# Tuning a nanobody against a YCII-related protein

The target is a YCII-related domain-containing protein from core chlorophytes.

Target sequence: MASAAAAPPPTKYFLLEYKYVPDILEKRGPFRAAHIEGAKKQAEAGKMVLGGAFGESPEGALFVFRDTTAEEVEKFVQADPYVQNGLVPSWKIKPYAVVVGPHA

Starting nanobody, numbered sequentially along the chain: QVQLQESGGGLVQAGGSLRLSCAASEHPSSSYRLGWFRQAPGKEREFVAAIFVSSGNAYYADSVKGRFTISRDNAKRTQYLQMSSLKPEDTAVYYCAATRIYGGGRTVEGWAYWGQGTQVTVSS

This is the structural model for those sequences.
């Protein structure tokens, strides 16, 4: 007697947005390798779909997380050397509903 | 929409202590956070303290580290700012701030909701 296979729960996504200090390019050097390595570990674990900087200066960063919780995303923020060293004066974590694209 | 009410402000002598309270009027969803800012006369509103939700660890402005302690009573939906070793430079209106999502940081744009403020005056 086969048990009914339950539908997998919907994939949960979160956006993490950083605002950078205006002089981020001047200040990030000592921290950039560790910052990128932290993001790469999330991507290798299947937890980060995209991570990148936006704006010309750049102005900030946007990270798309999956299969995770807001609390786990906040742990990434707390551990980030950019945040620890004052390069990210503000950040936001938002639930994200994916409706189109290869991850929908 | 969450409403915030500060209390505990007043006049205190330099070197003294004061505890501020901030109560939220609604039961927030799981993403709710409180923090503190202050505004001295003629100055911009500046960050004082907040808590990382995931760890409960606090983060502070450099000017108040070691003197101020933020804490929370989740059952009462209340956040406290214990201020010690107060200086005349701490004179300001103190604002409780909140966000409905896991936002944060050290600048006003990370915070969505604000109380009316409570005056703290530190005399020499």
């Amino acid at each position: 007697m086969a048990s009914a296979a339950a539908a997998p729960p919907p994939t949960k996504y979160f956006l993490l947005e950083y605002k950078y200090v205006p002089d981020i390019l001047e200040k990030r050097g000592p921290f950039r390798a560790a910052h990128i390595e932290g993001a790469k570990k999330q991507a290798e674990a299947g937890k980060m779909v995209l991570g990148g900087a936006f704006g010309e200066s750049p102005e900030g960063a946007l990270f798309v997380f999956r299969d995770t919780t807001a609390e786990e995303v906040e742990k990434f923020v707390q551990a980030d050397p950019y945040v620890q060293n004052g390069l990210v004066p503000s950040w936001k974590i938002k639930p994200y509903a994916v409706v189109v694209g290869p991850h929908a | 929409q969450v409403q915030l009410q500060e209390s505990g402000g007043g006049l205190v002598q330099a070197g003294g202590s004061l505890r501020l309270s901030c109560a939220a009027s609604e039961h927030p969803s799981s993403s709710y956070r409180l923090g503190w800012f202050r505004q001295a006369p003629g100055k911009e509103r500046e960050f004082v303290a907040a808590i990382f939700v995931s760890s409960g660890n606090a983060y502070y402005a450099d000017s108040v580290k070691g003197r101020f302690t933020i804490s929370r009573d989740n059952a009462k939906r209340t956040q406290y700012l214990q201020m010690s070793s107060l200086k005349p430079e701490d004179t300001a209106v103190y604002y409780c701030a909140a966000t409905r999502i896991y936002g944060g940081g050290r600048t006003v744009e990370g915070w969505a909701y604000w109380g009316q403020g409570t005056q703290v005056t530190v005399s020499s």

All structures and changes in binding described here come from computation, not experiment.

## 1. What happens with two threonines in CDR3?

Y102T+R106T replaces two large side chains in the binder's CDR3. Neither has known contacts, because the starting nanobody cannot be placed reliably on the target.

The pair is predicted to improve binding, and this variant becomes the template for further replacements. T102 makes a backbone-to-backbone hydrogen bond with target I93. T106 does the same with target P89 and also bonds to that backbone through its side chain. Threonine favors extended conformations, which may help CDR3 lie along the target's strand, though the two replacements cannot be credited separately.

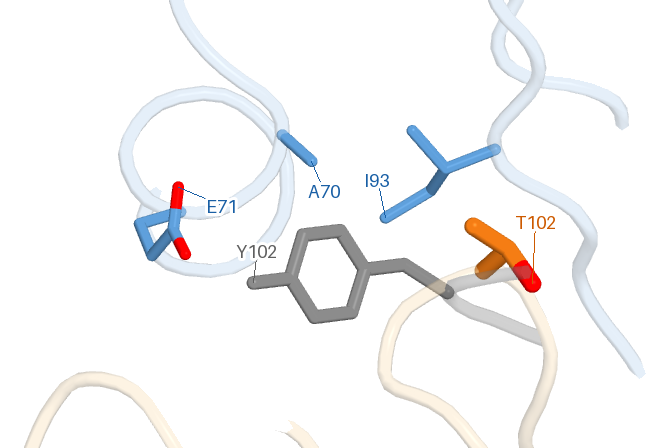
Y102T beside target A70, E71 and I93, with the old side chain in gray, the new one in orange and target residues in blue. In every panel, a dashed line is a polar contact in that particular model; the text counts only contacts that most of the models share.

## 2. How does valine fare at positions 57 and 101?

In the template for N57V+I101V, CDR2's N57 rests against target Q78, while CDR3's I101 lies against target A70, E71 and E74, all in a helix.

Predicted binding is reduced, and the template stays. The variant has no dependable placement. Valine lacks asparagine's polar amide and is a carbon smaller than isoleucine, so either replacement could loosen the fit.

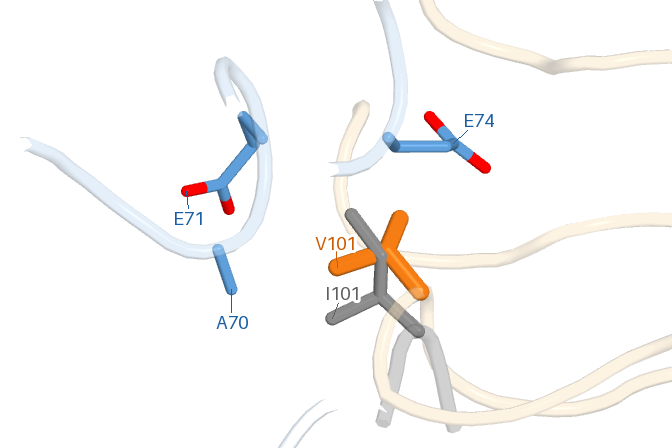
I101V with target A70, E71 and E74.

## 3. What about tyrosine at 102 and glycine at 106?

T102Y+T106G alters the binder residues that hydrogen-bond to the backbone of target I93 and P89.

This is predicted to impair binding severely, leaving the binder's position uncertain. Glycine removes the hydroxyl that reaches target P89 and makes the loop more flexible. That is a plausible cause, but this variant cannot separate it from the tyrosine's effect.

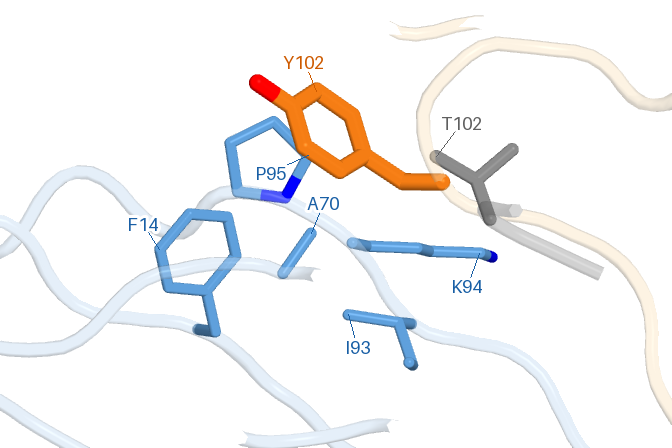
T102Y among target F14, A70, I93, K94 and P95.

## 4. Can methionine stand in for phenylalanine?

F52M changes a CDR2 ring that presses against target E74, Q78 and W91.

Predicted binding falls sharply, and no clear docking emerges. As the only replacement, F52M accounts for the loss. Methionine is also hydrophobic, but its flexible chain probably cannot reproduce a flat, rigid surface between the target's helix and tryptophan.

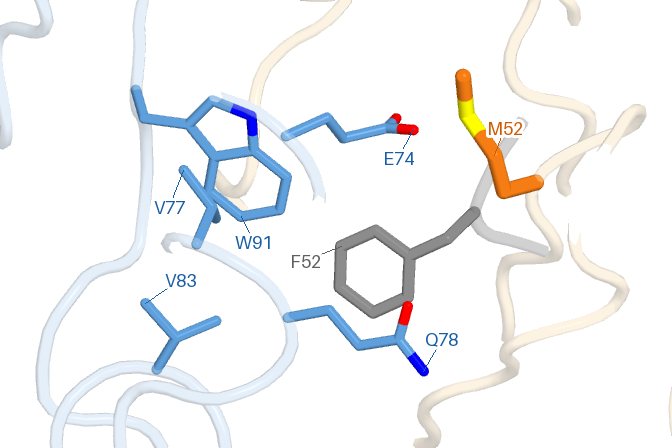
F52M overlaid on the template's pose, with target E74, V77, Q78, V83 and W91.

## 5. What does glutamine at 103 do alongside the two valines?

N57V+I101V+G103Q again alters the binder's contacts with target Q78 and with A70, E71 and E74. It also replaces CDR3's G103, which only grazes target W91 and K92.

The combination is predicted to impair binding and has no settled placement. The valines do this without glutamine too, so Q103 fails to rescue them but is not shown to be harmful itself.

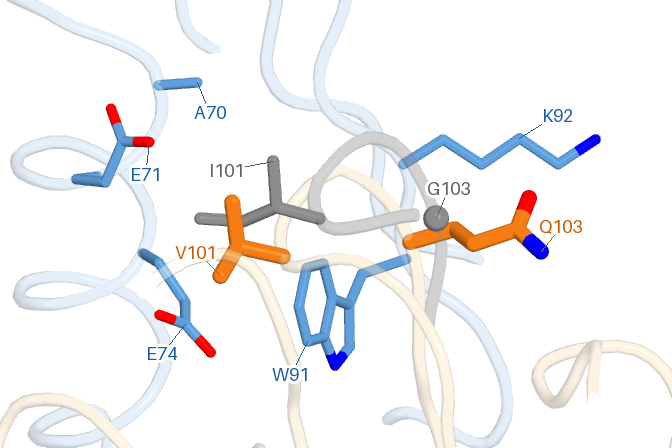
I101V and G103Q with target A70, E71, E74, W91 and K92.

## 6. How do longer side chains at 54 and 55 combine with an acid at 59?

S54Q+S55M+Y59E reworks CDR2. Binder S54 sits against target E71, E74 and K75 and hydrogen-bonds to E74. Binder S55 hydrogen-bonds to target Q78, and binder Y59 leans on target W91.

Predicted binding is greatly reduced, with no trustworthy complex to inspect. Longer side chains may crowd the helix where the serines fit, and glutamate is a poor substitute for a ring beside tryptophan. Any of the three could be responsible.

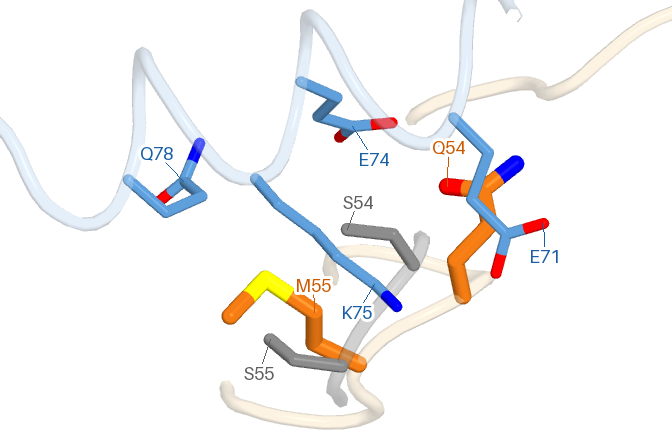
S54Q and S55M next to target E71, E74, K75 and Q78.

## 7. What follows from changing two partners of target E74?

R33Q+S54A replaces CDR1's R33, which forms a salt bridge with target E74, and CDR2's S54, which hydrogen-bonds to the same glutamate.

The variant is predicted to impair binding, and its placement is unresolved. Removing a charge and a hydroxyl together may leave target E74 short of partners, although this does not show that either is essential alone.

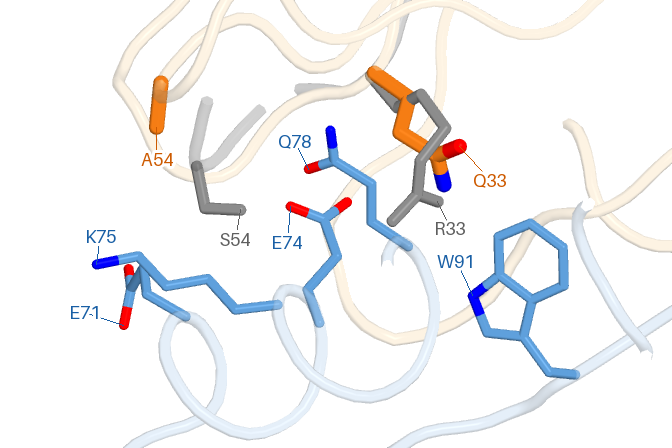
S54A and R33Q overlaid on the template's pose, with target E71, E74, K75, Q78 and W91.

## 8. How does tryptophan behave at the edge of the interface?

E109W replaces a CDR3 glutamate that only brushes target K19.

A large drop in binding is predicted, and the binder no longer docks convincingly. So faint a contact does not explain this. The glutamate might attract the lysine from a distance, or tryptophan might distort the loop.

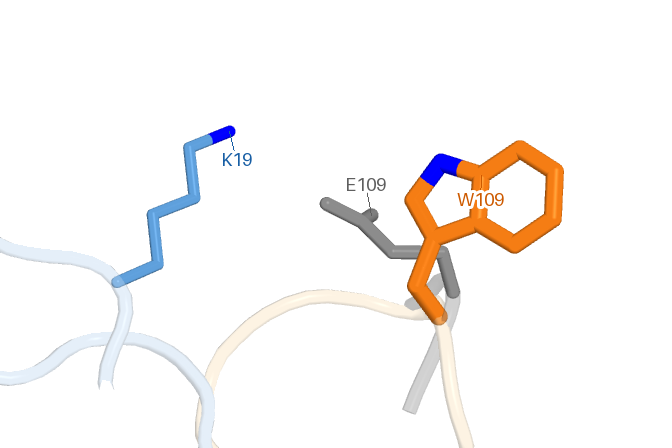
E109W overlaid on the template's pose, near target K19.

## 9. What does tyrosine at 102 do in different company?

T102Y+G103Q+A112S makes three replacements in CDR3. Binder T102 pairs with the backbone of target I93, G103 skims target W91 and K92, and A112 has no lasting target contact.

Predicted binding is improved, making this the new template. Y102 keeps the backbone bond and lays its ring against target I93 and P95. Q103 remains marginal, and S112 still has no consistent partner. The added hydrophobic contact may help, though no replacement is isolated. Since tyrosine is accepted here, the glycine at 106 looks the likelier problem in variant 3.

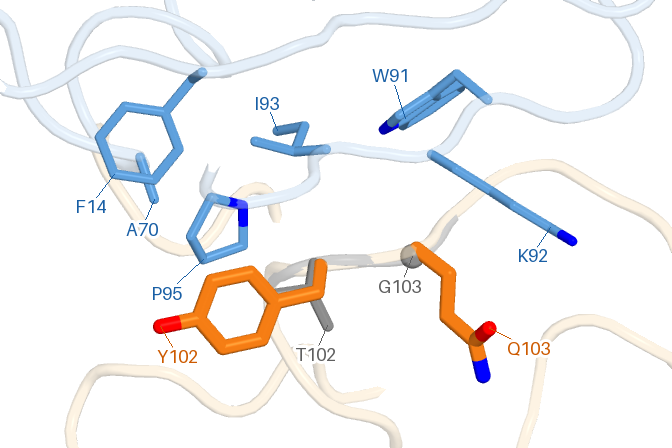
T102Y and G103Q with target F14, A70, W91, K92, I93 and P95.

## 10. What happens when leucine replaces a charged residue?

R33L removes the arginine in the binder's CDR1 that forms the salt bridge with target E74.

This single replacement is predicted to improve binding and joins the template. L33 nestles against target W91, and CDR2 shifts its contacts. Binder F52 gains target V83, while binder S55 and N57 gain hydrogen bonds to target Q78. Binder F52 and V53 lose contacts with target E74, and binder S54 loses target E71.

An exposed salt bridge competes with water, so covering the tryptophan and reseating CDR2 may be worth more. The polar glutamine in variant 7 would offer less hydrophobic cover.

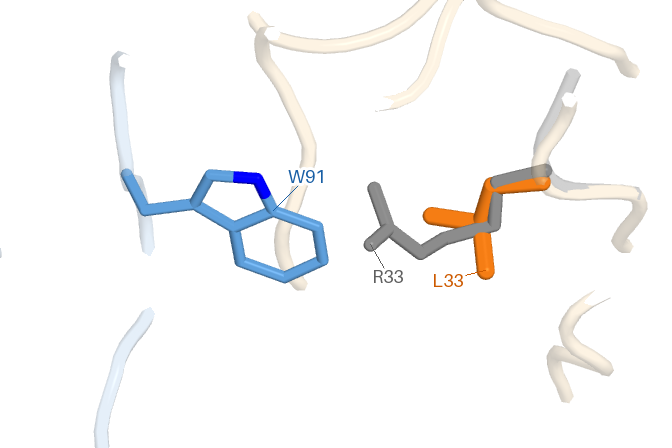
R33L beside target W91, with the earlier binder overlaid on the variant's pose.

## 11. How do tryptophan and proline suit CDR2?

F52W+N57P replaces binder F52, now against target Q78, V83 and W91, and binder N57, which hydrogen-bonds to the backbone of target Q78.

Predicted binding is much reduced, so the template is kept. W52 touches target E74, V77, Q78 and W91, P57 meets target Q84, and binder Y102 gains target A70. However, position 57 loses its hydrogen bond, binder S55 loses its backbone bond to target Q78, and binder L33 and I101 leave target W91 and E74, respectively. The larger ring or the rigid proline may push neighbors out of place.

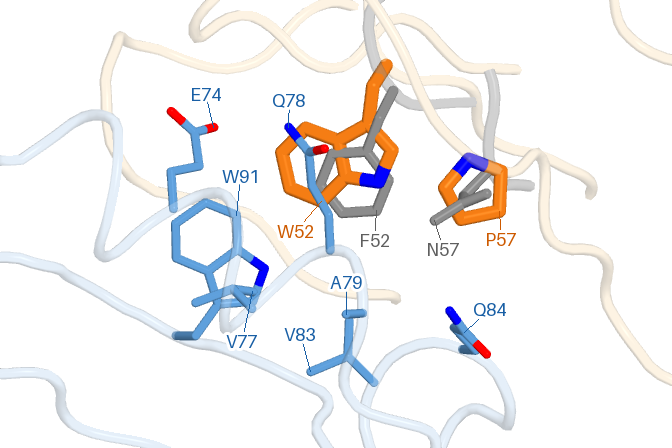
F52W and N57P among target E74, V77, Q78, A79, V83, Q84 and W91.

## 12. What do larger residues do at 57 and 104?

N57Q+G104W lengthens the binder amide that reaches the backbone of target Q78. It also replaces the CDR3 glycine that pairs, backbone to backbone, with target W91.

The pair is predicted to impair binding heavily, and the docking becomes ambiguous. A glycine this close to the strand may leave no room for tryptophan, and glutamine could overshoot its partner.

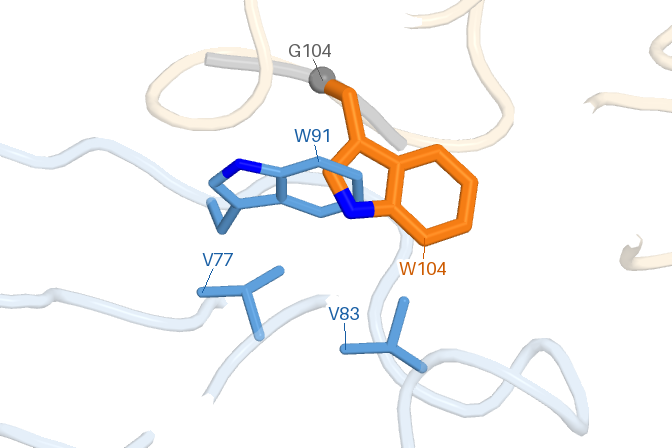
G104W overlaid on the template's pose, with target V77, V83 and W91.

## 13. What about aspartate at 105?

G105D replaces a CDR3 glycine in light contact with target V88, P89, S90 and W91.

Predicted binding drops steeply, with no reliable placement. Aspartate may bring bulk and an unpartnered charge into a tight space, or the loop may need backbone angles that glycine adopts more easily.

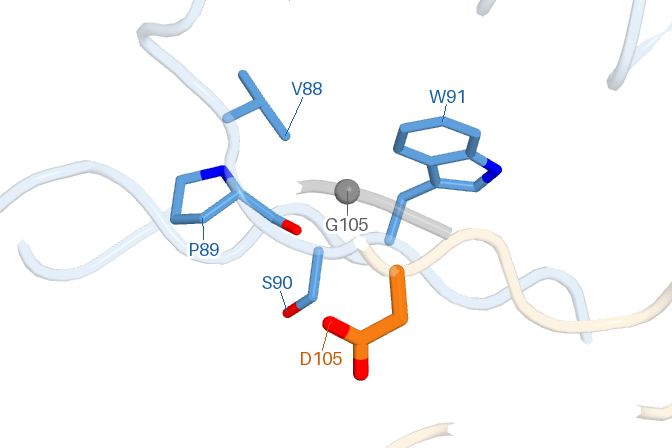
G105D next to target V88, P89, S90 and W91.

## 14. Do two modest replacements make a difference?

A58T+I101L changes CDR2's A58, which just reaches target Q84, and CDR3's I101. That isoleucine now rests on target E74 and Q78, with a backbone hydrogen bond to target W91.

Together they are predicted to improve binding, and both enter the template. T58 and L101 keep the same partners, so the contacts do not explain the gain. Leucine's different branching may fit the helix better, but the threonine could contribute too.

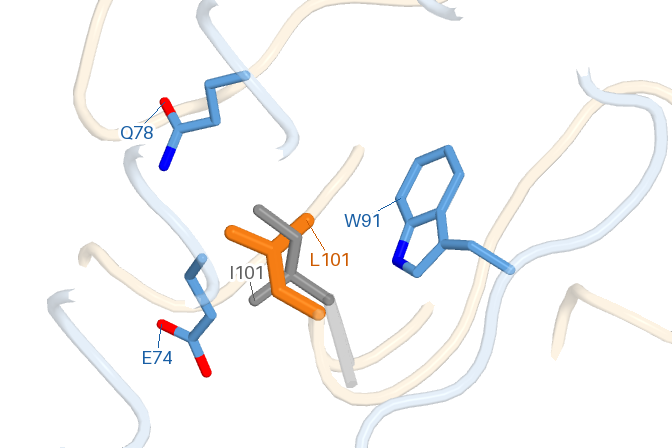
I101L with target E74, Q78 and W91.

## 15. How do an acid and two aromatic residues fare?

L33E+L101W+T106F replaces three binder residues. L33 lies on target W91, L101 on target E74 and Q78, and T106 pairs with the backbone of target P89.

The prediction is for greatly impaired binding, without a well-defined complex. Glutamate puts a negative charge where arginine once reached target E74, inviting repulsion, and either ring could crowd CDR3. Their separate effects are unknown.

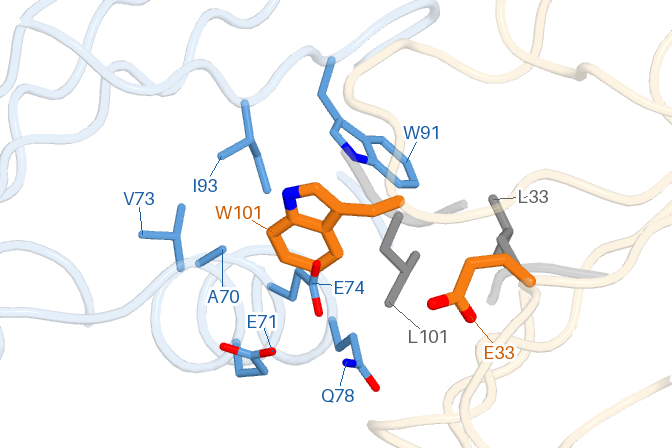
L101W and L33E overlaid on the template's pose, with target A70, E71, V73, E74, Q78, W91 and I93.

## 16. What do two isoleucines and an arginine do in CDR3?

L101I+Q103R+T106I alters the binder's leucine against target E74 and Q78, its glutamine near target W91 and K92, and its threonine paired with target P89.

Predicted binding is far weaker and the placement doubtful, so the template stands. Earlier templates accommodate I101, which makes the other two replacements stronger suspects. Arginine may repel target K92, while isoleucine at 106 has threonine's branching but no hydroxyl.

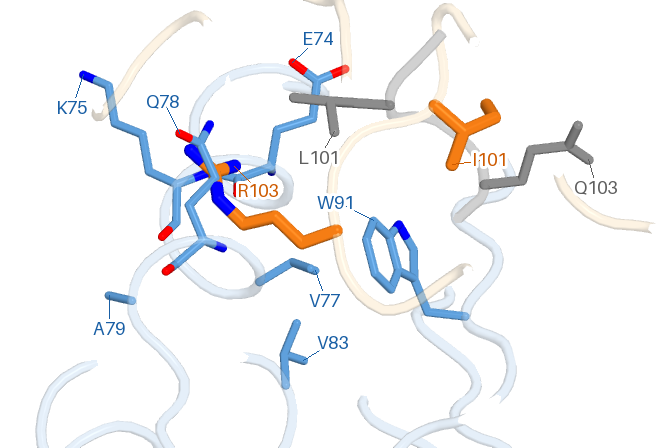
L101I and Q103R overlaid on the template's pose, with target E74, K75, V77, Q78, A79, V83 and W91.

## The resulting design and what this target wants

The best design overall is variant 14, which carries R33L+A58T+I101L+G103Q+R106T+A112S relative to the start. Its predicted binding is greatly improved, and its interface is modelled with confidence.

Final sequence: QVQLQESGGGLVQAGGSLRLSCAASEHPSSSYLLGWFRQAPGKEREFVAAIFVSSGNTYYADSVKGRFTISRDNAKRTQYLQMSSLKPEDTAVYYCAATRLYQGGTTVEGWSYWGQGTQVTVSS

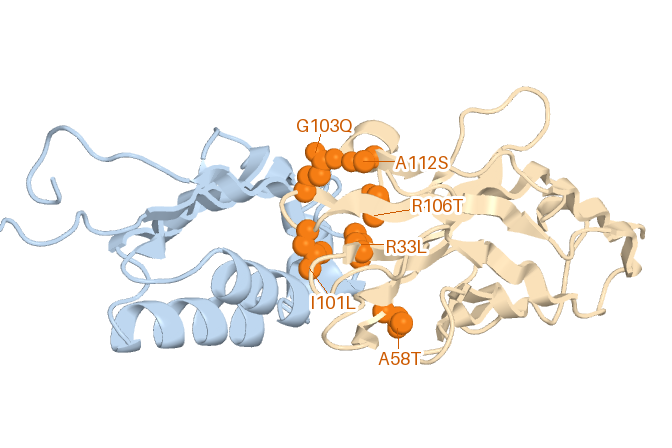
The final complex, with the target in pale blue, the binder in pale orange and side chains that differ from the start as orange spheres.

The predictions favor a CDR3 that runs along the target's backbone. Binder Y102 pairs with target I93, G104 with target W91, and T106 and T107 with target P89. Glycine is the best-supported choice at binder positions 104 and 105, and threonine at 106.

They also favor well-fitted hydrophobic side chains around target W91 and the neighboring helix. Binder L33 covers the tryptophan and is preferred to a salt-bridging arginine. Binder F52 spans target V77, Q78, V83 and W91, while binder L101 lies against target E74 and Q78.

Small polar residues complete the modelled interface: binder S31 hydrogen-bonds to target E74, and binder S55 and N57 to target Q78. Beside them, binder Y59 rests on target Q84.

The clearest replacements to avoid are F52M, G105D and E109W, each predicted to impair binding greatly on its own. Combined replacements also argue, less directly, against enlarging binder positions 52, 54, 55 or 104, putting an acid at 33, or giving up N57 or T106.